# Shaping a nanobody against RibT

The target is RibT, a riboflavin biosynthesis protein from Fructilactobacillus, or possibly one domain of it. The site is mostly helical, spanning Glu10 to Leu19 and Val26 to Glu31, with Trp54 and Thr75 in nearby loops. All structures and binding effects described here are computed, not measured in a laboratory.

Target sequence: MLYKYRPEHEKVILGILTLTRRTEQVHYLPEELAWYADSKKRALYLWKDQFDNWAGVIGVEVTHHCLLVRKIILTPDAETYFNVFRILDNIRELYPNQPVIGTLQNQEVITRWERTTNE

Starting nanobody: QVQLVESGGGVVQPGRSLRLSCAASGSISSLLRVGWYRQAPGKQRELVASINVPLSAINYADSVKGRFTISRDNSKNTMYLQMNSLKPEDTAVYYCYAVYVYKDSSGLLVLDTYWGQGTQVTVSS

Co-folded model of the target and the binder:
């Protein structure tokens, strides 16, 4: 289940975002959160797994022609292709008239998802 | 300003145990992450164990997994590292650290990392 980020989720989203960051790099996170909040075209989502645990953060940006998935971060126990594909399915439901694209870092998993879904 | 004070280091024989403590002065409600790093002479500082507080998630370095246990006592604002089955390779200065999150006077988020001064652990015959 995807949940649009709200200020009450502040510690949870920071908890997940710090999973992949070195201790010296965490001080940039407030600026990143502010950047997503600074435009209606950008959004952060939290994701709950099937056990009702907060297990993911997804960052997106609406462009003129597509939805750019900028970030997919899952907790180690939830990091599977199955969960990523369920998240991408939910993103498509939220943005049904826009093709989903990724960054250089995540486009491979998005391409694999599209092949699985369209076949 | 947050202060972290380690204790419990010392000299022990291989196979013995030590328990490190880290007392913190910061507000426990602002705590995002706590843990231990260690640094042996001539080596880079490496993560030993950490607690991601909002997620209640614990991470251990592979070299200590199954031998070390990190825990917290919220009533004392203190973190512990129980070190069992100590090896000569565990010889290092152990540093506790904490990441806090708070809002400044303007309401903006600030994340700060604090380090203890370190406590020496020496494992030798």
């Amino acid at each position: 289940m995807l949940y649009k980020y709200r200020p009450e989720h502040e510690k949870v989203i920071l908890g997940i975002l710090t999973l992949t960051r070195r201790t010296e790099q965490v001080h940039y996170l407030p600026e990143e959160l502010a950047w997503y909040a600074d435009s209606k075209k950008r959004a952060l989502y939290l994701w709950k797994d099937q056990f009702d645990n907060w297990a993911g953060v997804i960052g997106v940006e609406v462009t003129h022609h597509c939805l750019l998935v900028r970030k997919i971060i899952l907790t180690p126990d939830a990091e599977t292709y199955f969960n990523v594909f369920r998240i991408l399915d939910n993103i498509r439901e939220l943005y049904p008239n826009q093709p989903v694209i990724g960054t250089l870092q995540n486009q491979e998993v998005i391409t694999r998802w599209e092949r699985t879904t369209n076949e | 300003q947050v202060q972290l004070v380690e204790s419990g280091g010392g000299v022990v024989q291989p196979g013995r145990s030590l328990r490190l403590s880290c007392a913190a002065s910061g507000s426990i409600s602002s705590l995002l992450r706590v843990g231990w790093y260690r640094q042996a002479p001539g080596k880079q500082r490496e993560l030993v164990a950490s607690i991601n507080v909002p997620l209640s998630a614990i991470n251990y370095a592979d070299s200590v997994k199954g031998r070390f246990t990190i825990s917290r006592d919220n009533s004392k604002n203190t973190m512990y590292l129980q070190m069992n089955s100590l090896k000569p390779e565990d010889t290092a200065v152990y540093y506790c650290y904490a990441v806090y999150v708070y809002k400044d006077s303007s309401g903006l988020l600030v994340l700060d990392t604090y380090w203890g001064q370190g406590t020496q652990v020496t494992v030798s015959s």

Numbering runs sequentially along each chain, not by an antibody scheme. Substituted residues always belong to the nanobody, and the residues they touch to RibT. Each trial is compared with the baseline, the best design so far.

## CDR3 and its surroundings

The first trial puts tyrosine in place of Asn52, glutamate in place of Leu109 and serine in place of Thr113. Asn52 hydrogen-bonds to the backbone of RibT's Gly15, Leu109 rests against Glu10 and Pro30, and Thr113 has no steady contact. The variant scores far below the baseline, with no reliable pose. Tyrosine may crowd Gly15, or glutamate may repel Glu10.

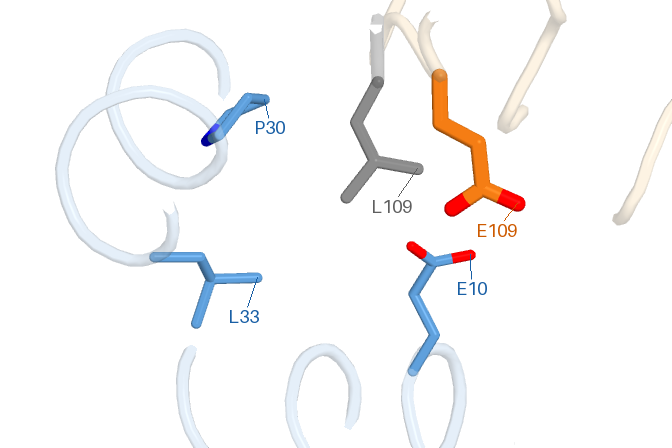
Glutamate (orange) in place of Leu109 (gray), with RibT's Glu10, Pro30 and Leu33 (blue). Each close-up shows one of several predicted models, with close polar atoms joined by dashes; the text follows the consensus of the predictions, so the two can differ.

Next come asparagine in place of Ile28, tyrosine in place of Leu108 and aspartate in place of Val110. Only Val110 reaches RibT, grazing Pro30. The modelled interface improves, and all three are carried forward. Tyr108 lies against RibT's His27 and Tyr28, Asp110 hydrogen-bonds to His27, and Asn28 brushes Lys11. Leu109 now also forms backbone hydrogen bonds with His27, so the gain probably comes from anchoring CDR3 there.

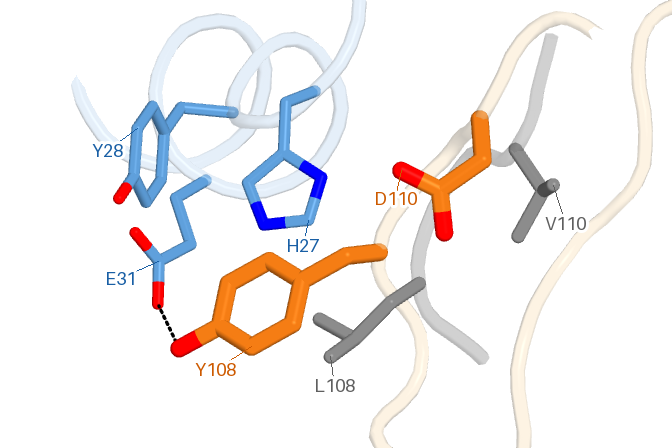
Tyrosine in place of Leu108 and aspartate in place of Val110, with RibT's His27, Tyr28 and Glu31.

## Position 109 and the CDR1 and CDR2 contacts

The third trial has tyrosine in place of Leu31, phenylalanine in place of Leu32 and lysine in place of Leu109. Leu31 grazes RibT's Lys11, Leu32 meets Lys11 and Leu14, and Leu109 sits against Leu14, Val26 and Pro30. The set is predicted to be severely damaging, and the pose becomes uncertain. Lysine plausibly suits that hydrophobic patch poorly, though the new rings could also crowd CDR1.

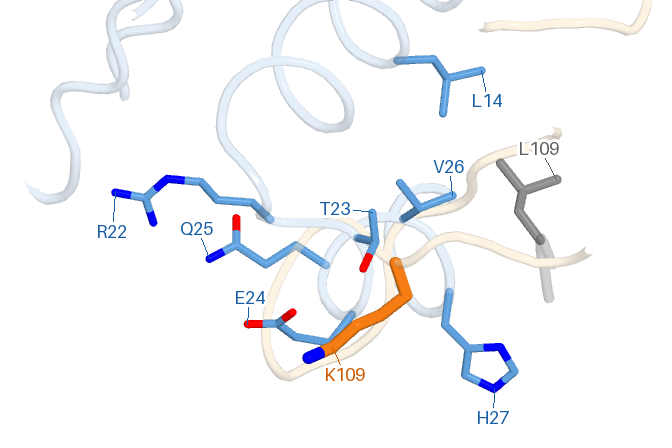
Lysine in place of Leu109, with RibT's Leu14, Val26 and His27.

Another trial takes tyrosine in place of Asn28, glutamine in place of Leu32 and isoleucine in place of Leu109. Asn28 only brushes Lys11, while both leucines touch RibT's Leu14. This comes out far behind in the prediction, without a dependable pose. Isoleucine stays hydrophobic, so polar glutamine beside Leu14 is a likelier suspect.

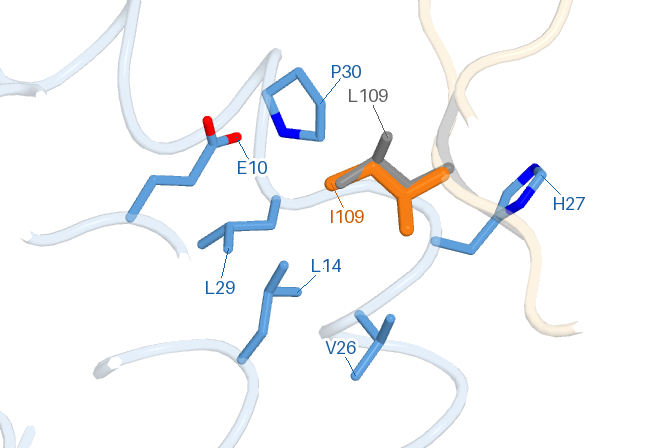
Isoleucine in place of Leu109, with RibT's Leu14, Val26, His27 and Pro30.

The fifth trial combines lysine in place of Ser29, proline in place of Arg33, tryptophan in place of Leu55 and aspartate in place of Leu109. Ser29's backbone hydrogen-bonds to RibT's Lys11, and Arg33 to the backbone of Thr18. Leu55 covers Gly15 and Ile16, and Leu109 the hydrophobic patch. These substitutions are expected to hurt badly, and no convincing pose emerges. Burying aspartate would be costly, but any of the four could contribute.

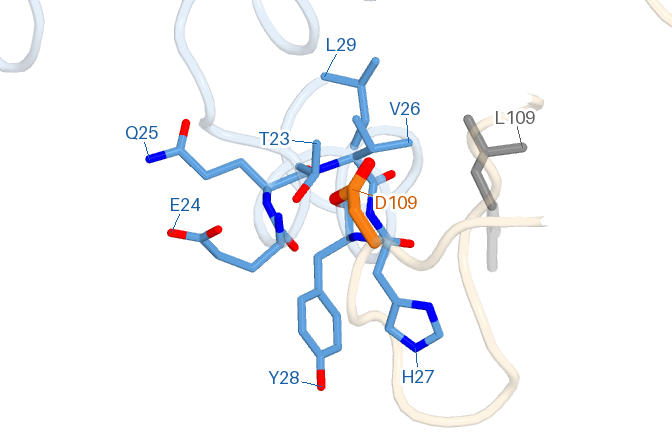
Aspartate in place of Leu109, with RibT's Val26, His27 and Tyr28.

Then come glutamate in place of Pro54, histidine in place of Tyr108 and isoleucine in place of Leu109. Pro54 rests on RibT's Lys11 and Gly15, Tyr108 on His27 and Tyr28, and Leu109 on the patch beside them. The modelled interface deteriorates sharply and cannot be placed reliably. Losing proline's rigidity while shrinking the ring at 108 may loosen CDR2 and CDR3 together.

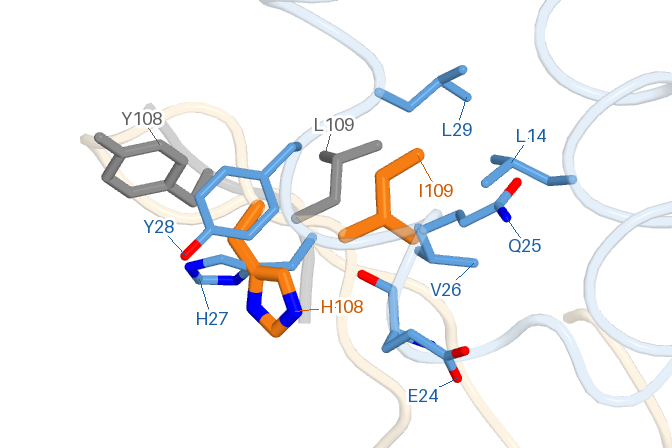
Histidine in place of Tyr108 and isoleucine in place of Leu109, with RibT's Val26, His27 and Tyr28.

The seventh trial brings tyrosine in place of Asn52, proline in place of Gly107, glutamate in place of Leu109 and tyrosine in place of Asp110. Asn52 bonds to RibT's Gly15, Gly107 grazes Pro30, and Leu109 and Asp110 both bond to His27. The result scores far below the baseline, its pose unresolved. Tyr52 and Glu109 again appear together, so their effects remain inseparable.

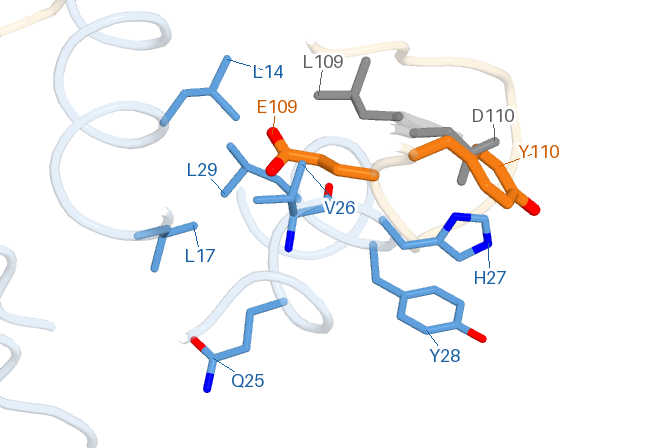
Glutamate in place of Leu109 and tyrosine in place of Asp110, with RibT's Leu14, Val26 and His27.

Isoleucine in place of Asn28, lysine in place of Leu32 and valine in place of Leu109 follow. Asn28 and Leu32 adjoin RibT's Lys11, and both leucines contact Leu14. The prediction puts this well behind, with no trustworthy pose. Lys32 may repel Lys11, and valine may underfill the patch.

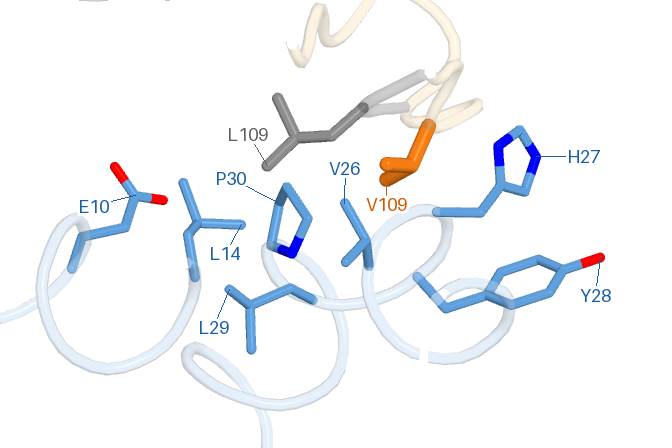
Valine in place of Leu109, with RibT's Leu14, Val26 and Pro30.

## The Gly15 helix and the Tyr28 edge

The ninth trial uses isoleucine in place of Leu55, alanine in place of Val99 and glutamate in place of Tyr108. Leu55 covers RibT's Gly15 and Ile16, Val99 has no steady contact, and Tyr108 meets His27 and Tyr28. The combination is predicted to be very damaging, leaving the pose in doubt. Glutamate gives up the aromatic contact and may be repelled by RibT's Glu31.

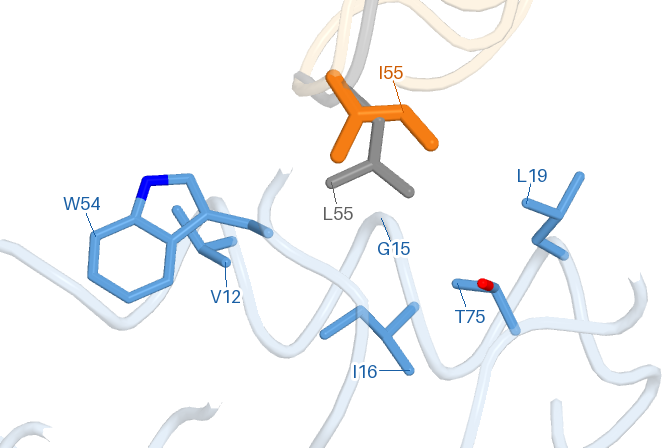
Isoleucine in place of Leu55, with RibT's Gly15, Ile16 and Leu19.

Next are isoleucine in place of Arg33, histidine in place of Asn52 and glutamate in place of Pro54. Arg33 and Asn52 bond to RibT's backbone at Thr18 and Gly15 respectively, and Pro54 touches Lys11 and Gly15. The modelled interface deteriorates greatly, and the nanobody shifts. Ile33 rests against Thr18, His52 keeps the Gly15 bond and reaches Leu19, and Glu54 retains only Lys11. Framework residues Tyr37 and Tyr97 meet RibT's Thr23, but Tyr108 leaves His27 and Tyr28, and Leu109 leaves Val26. The new contacts apparently cannot compensate for that weakened CDR3 anchor.

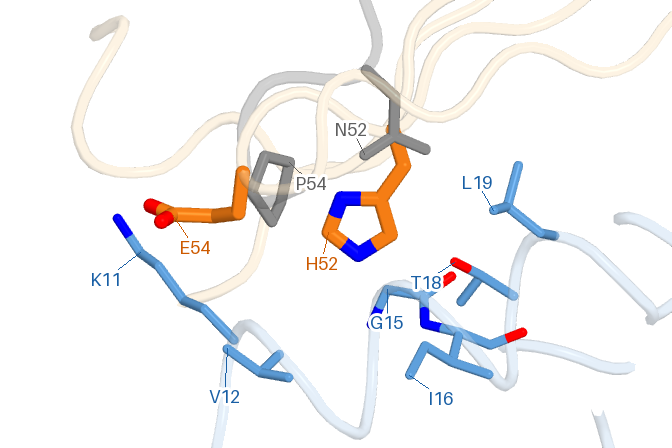
Histidine in place of Asn52 and glutamate in place of Pro54, with RibT's Lys11, Gly15 and Leu19.

The eleventh trial sets arginine in place of Ser30, proline in place of Leu32 and phenylalanine in place of Tyr108. Ser30 grazes RibT's Lys11, Leu32 meets Lys11 and Leu14, and Tyr108 lies along His27 and Tyr28. The variant scores far lower, without a credible pose. Phenylalanine preserves the ring, so suspicion falls more on proline distorting CDR1 or arginine approaching Lys11.

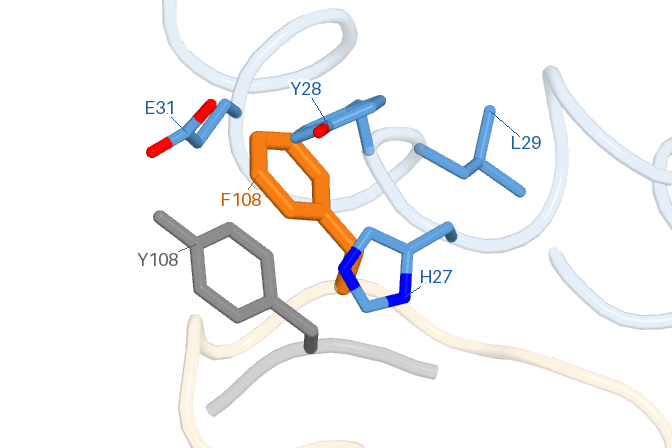
Phenylalanine in place of Tyr108, with RibT's His27, Tyr28 and Glu31.

Then come glycine in place of Ser29, alanine in place of Ser30 and proline in place of Leu55. The serines adjoin RibT's Lys11, and Leu55 covers Gly15 and Ile16. This is expected to hurt considerably, and no settled pose results. Proline may lack leucine's reach, while glycine may slacken CDR1.

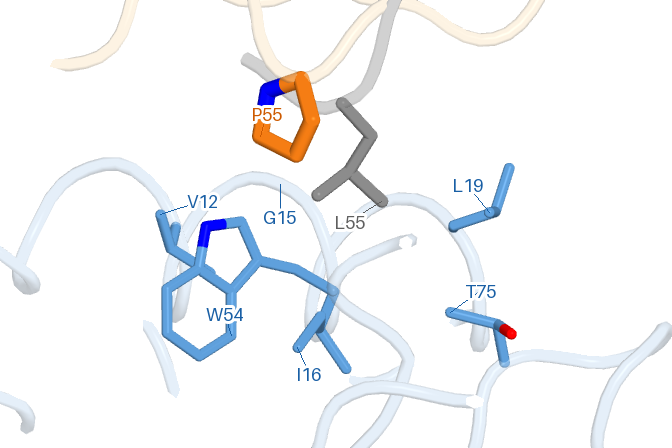
Proline in place of Leu55, with RibT's Gly15, Ile16 and Leu19.

The thirteenth trial has isoleucine in place of Pro54, leucine in place of Tyr108 and tyrosine in place of Leu111. These positions touch RibT's Lys11 and Gly15, His27 and Tyr28, and Val26, respectively. It comes out far behind in the prediction, with placement uncertain. Leu108 made no steady contact originally, so restoring it probably sacrifices the ring's contribution, though the other changes may matter too.

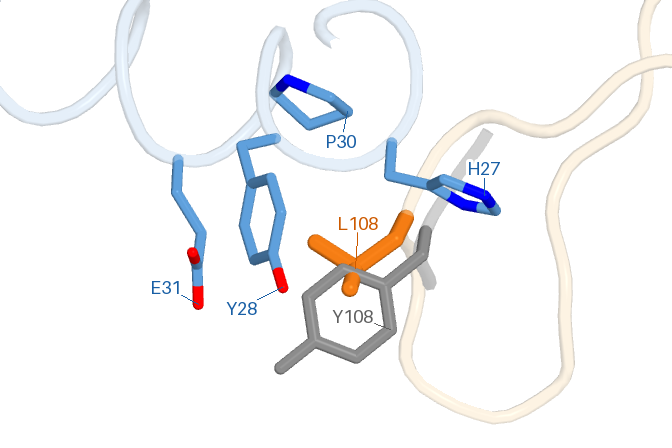
Leucine in place of Tyr108, with RibT's His27, Tyr28 and Glu31.

## Around Leu14, Glu10 and Pro30

The next trial puts asparagine in place of Ser30, proline in place of Val101 and isoleucine in place of Leu109. Ser30 grazes RibT's Lys11, Val101 brushes Leu14, and Leu109 sits against Leu14, Val26 and Pro30. The set is predicted to be advantageous and becomes the baseline. Pro101 settles against Leu14, perhaps also stiffening CDR3, while Asn30 still only grazes Lys11. Ile109 loses Leu14 but keeps Val26, Pro30 and the His27 bonds. Isoleucine's earlier setbacks may therefore reflect its companion substitutions.

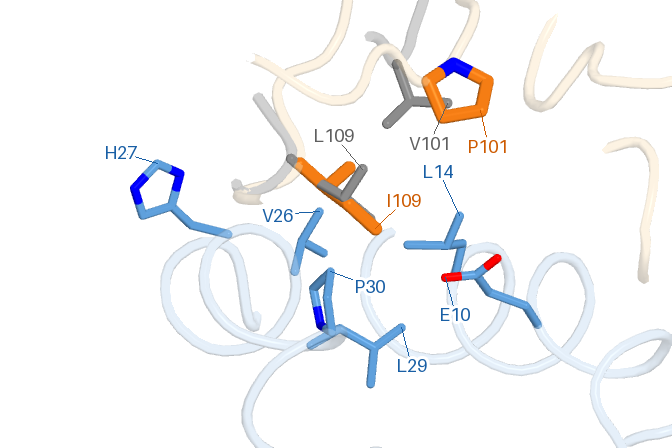
Proline in place of Val101 and isoleucine in place of Leu109, with RibT's Leu14, Val26, His27 and Pro30.

Threonine in place of Val34, valine in place of Ala57, glutamate in place of Val99 and arginine in place of Lys103 follow. Only Lys103 reaches RibT, lightly touching Glu10 and Pro30. The variant scores above the baseline, and all four are kept. Arg103 forms a salt bridge with Glu10 and lies against Pro30, and Val57 meets Leu19. These additions probably explain the gain, since Thr34 and Glu99 make no steady contact.

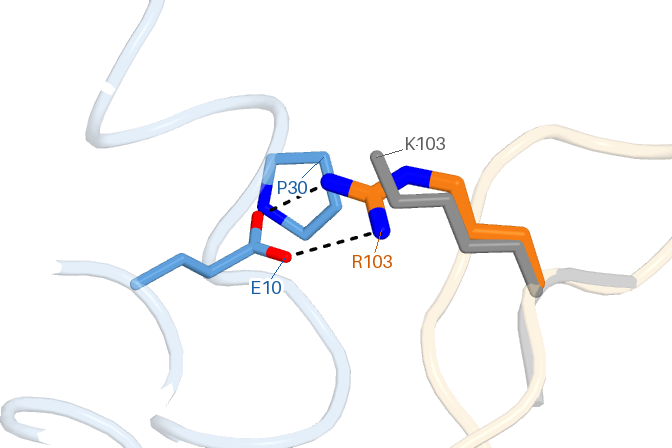
Arginine in place of Lys103, with RibT's Glu10 and Pro30.

## What RibT asks of a binder

That last design is the best overall, scoring far above the start with a confidently predicted interface.

Final nanobody: QVQLVESGGGVVQPGRSLRLSCAASGSNSNLLRTGWYRQAPGKQRELVASINVPLSVINYADSVKGRFTISRDNSKNTMYLQMNSLKPEDTAVYYCYAEYPYRDSSGYIDLDTYWGQGTQVTVSS

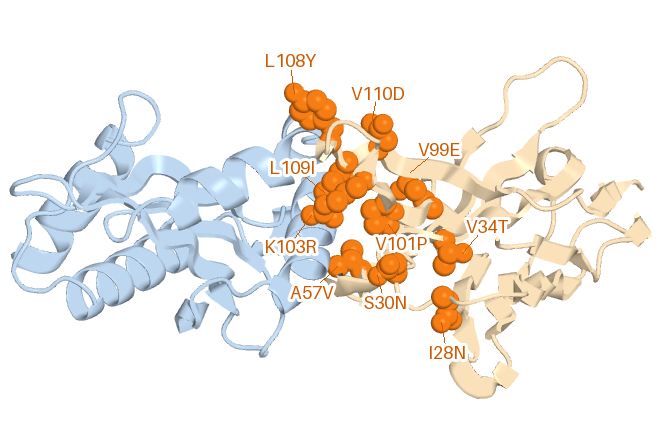
The final complex, with RibT pale blue, the nanobody pale orange and side chains that differ from the start as orange spheres.

The predictions favor a CDR3 anchored around RibT's His27. That means leucine or isoleucine at 109 against Leu14, Val26 and Pro30, with its backbone bonded to His27, and aspartate at 110 adding a hydrogen bond. Tyr108 covers His27 and Tyr28 and, in the final model, bonds to Glu31. Pro101 and Leu111 supply hydrophobic contact, and Arg103 pairs with Glu10.

Along the Gly15 helix, the models favor compact Asn52 and Pro54, with hydrophobic side chains at 32, 55 and 57 covering Leu14, Ile16 and Leu19. The nanobody's Asn30 and the backbone of Ser29 hydrogen-bond to Lys11.

The predictions argue against charge at 109, bulky rings at 52, and replacing Leu32, Pro54, Leu55 or Tyr108. No substitution is tested alone, however, so each preference remains an inference from combinations.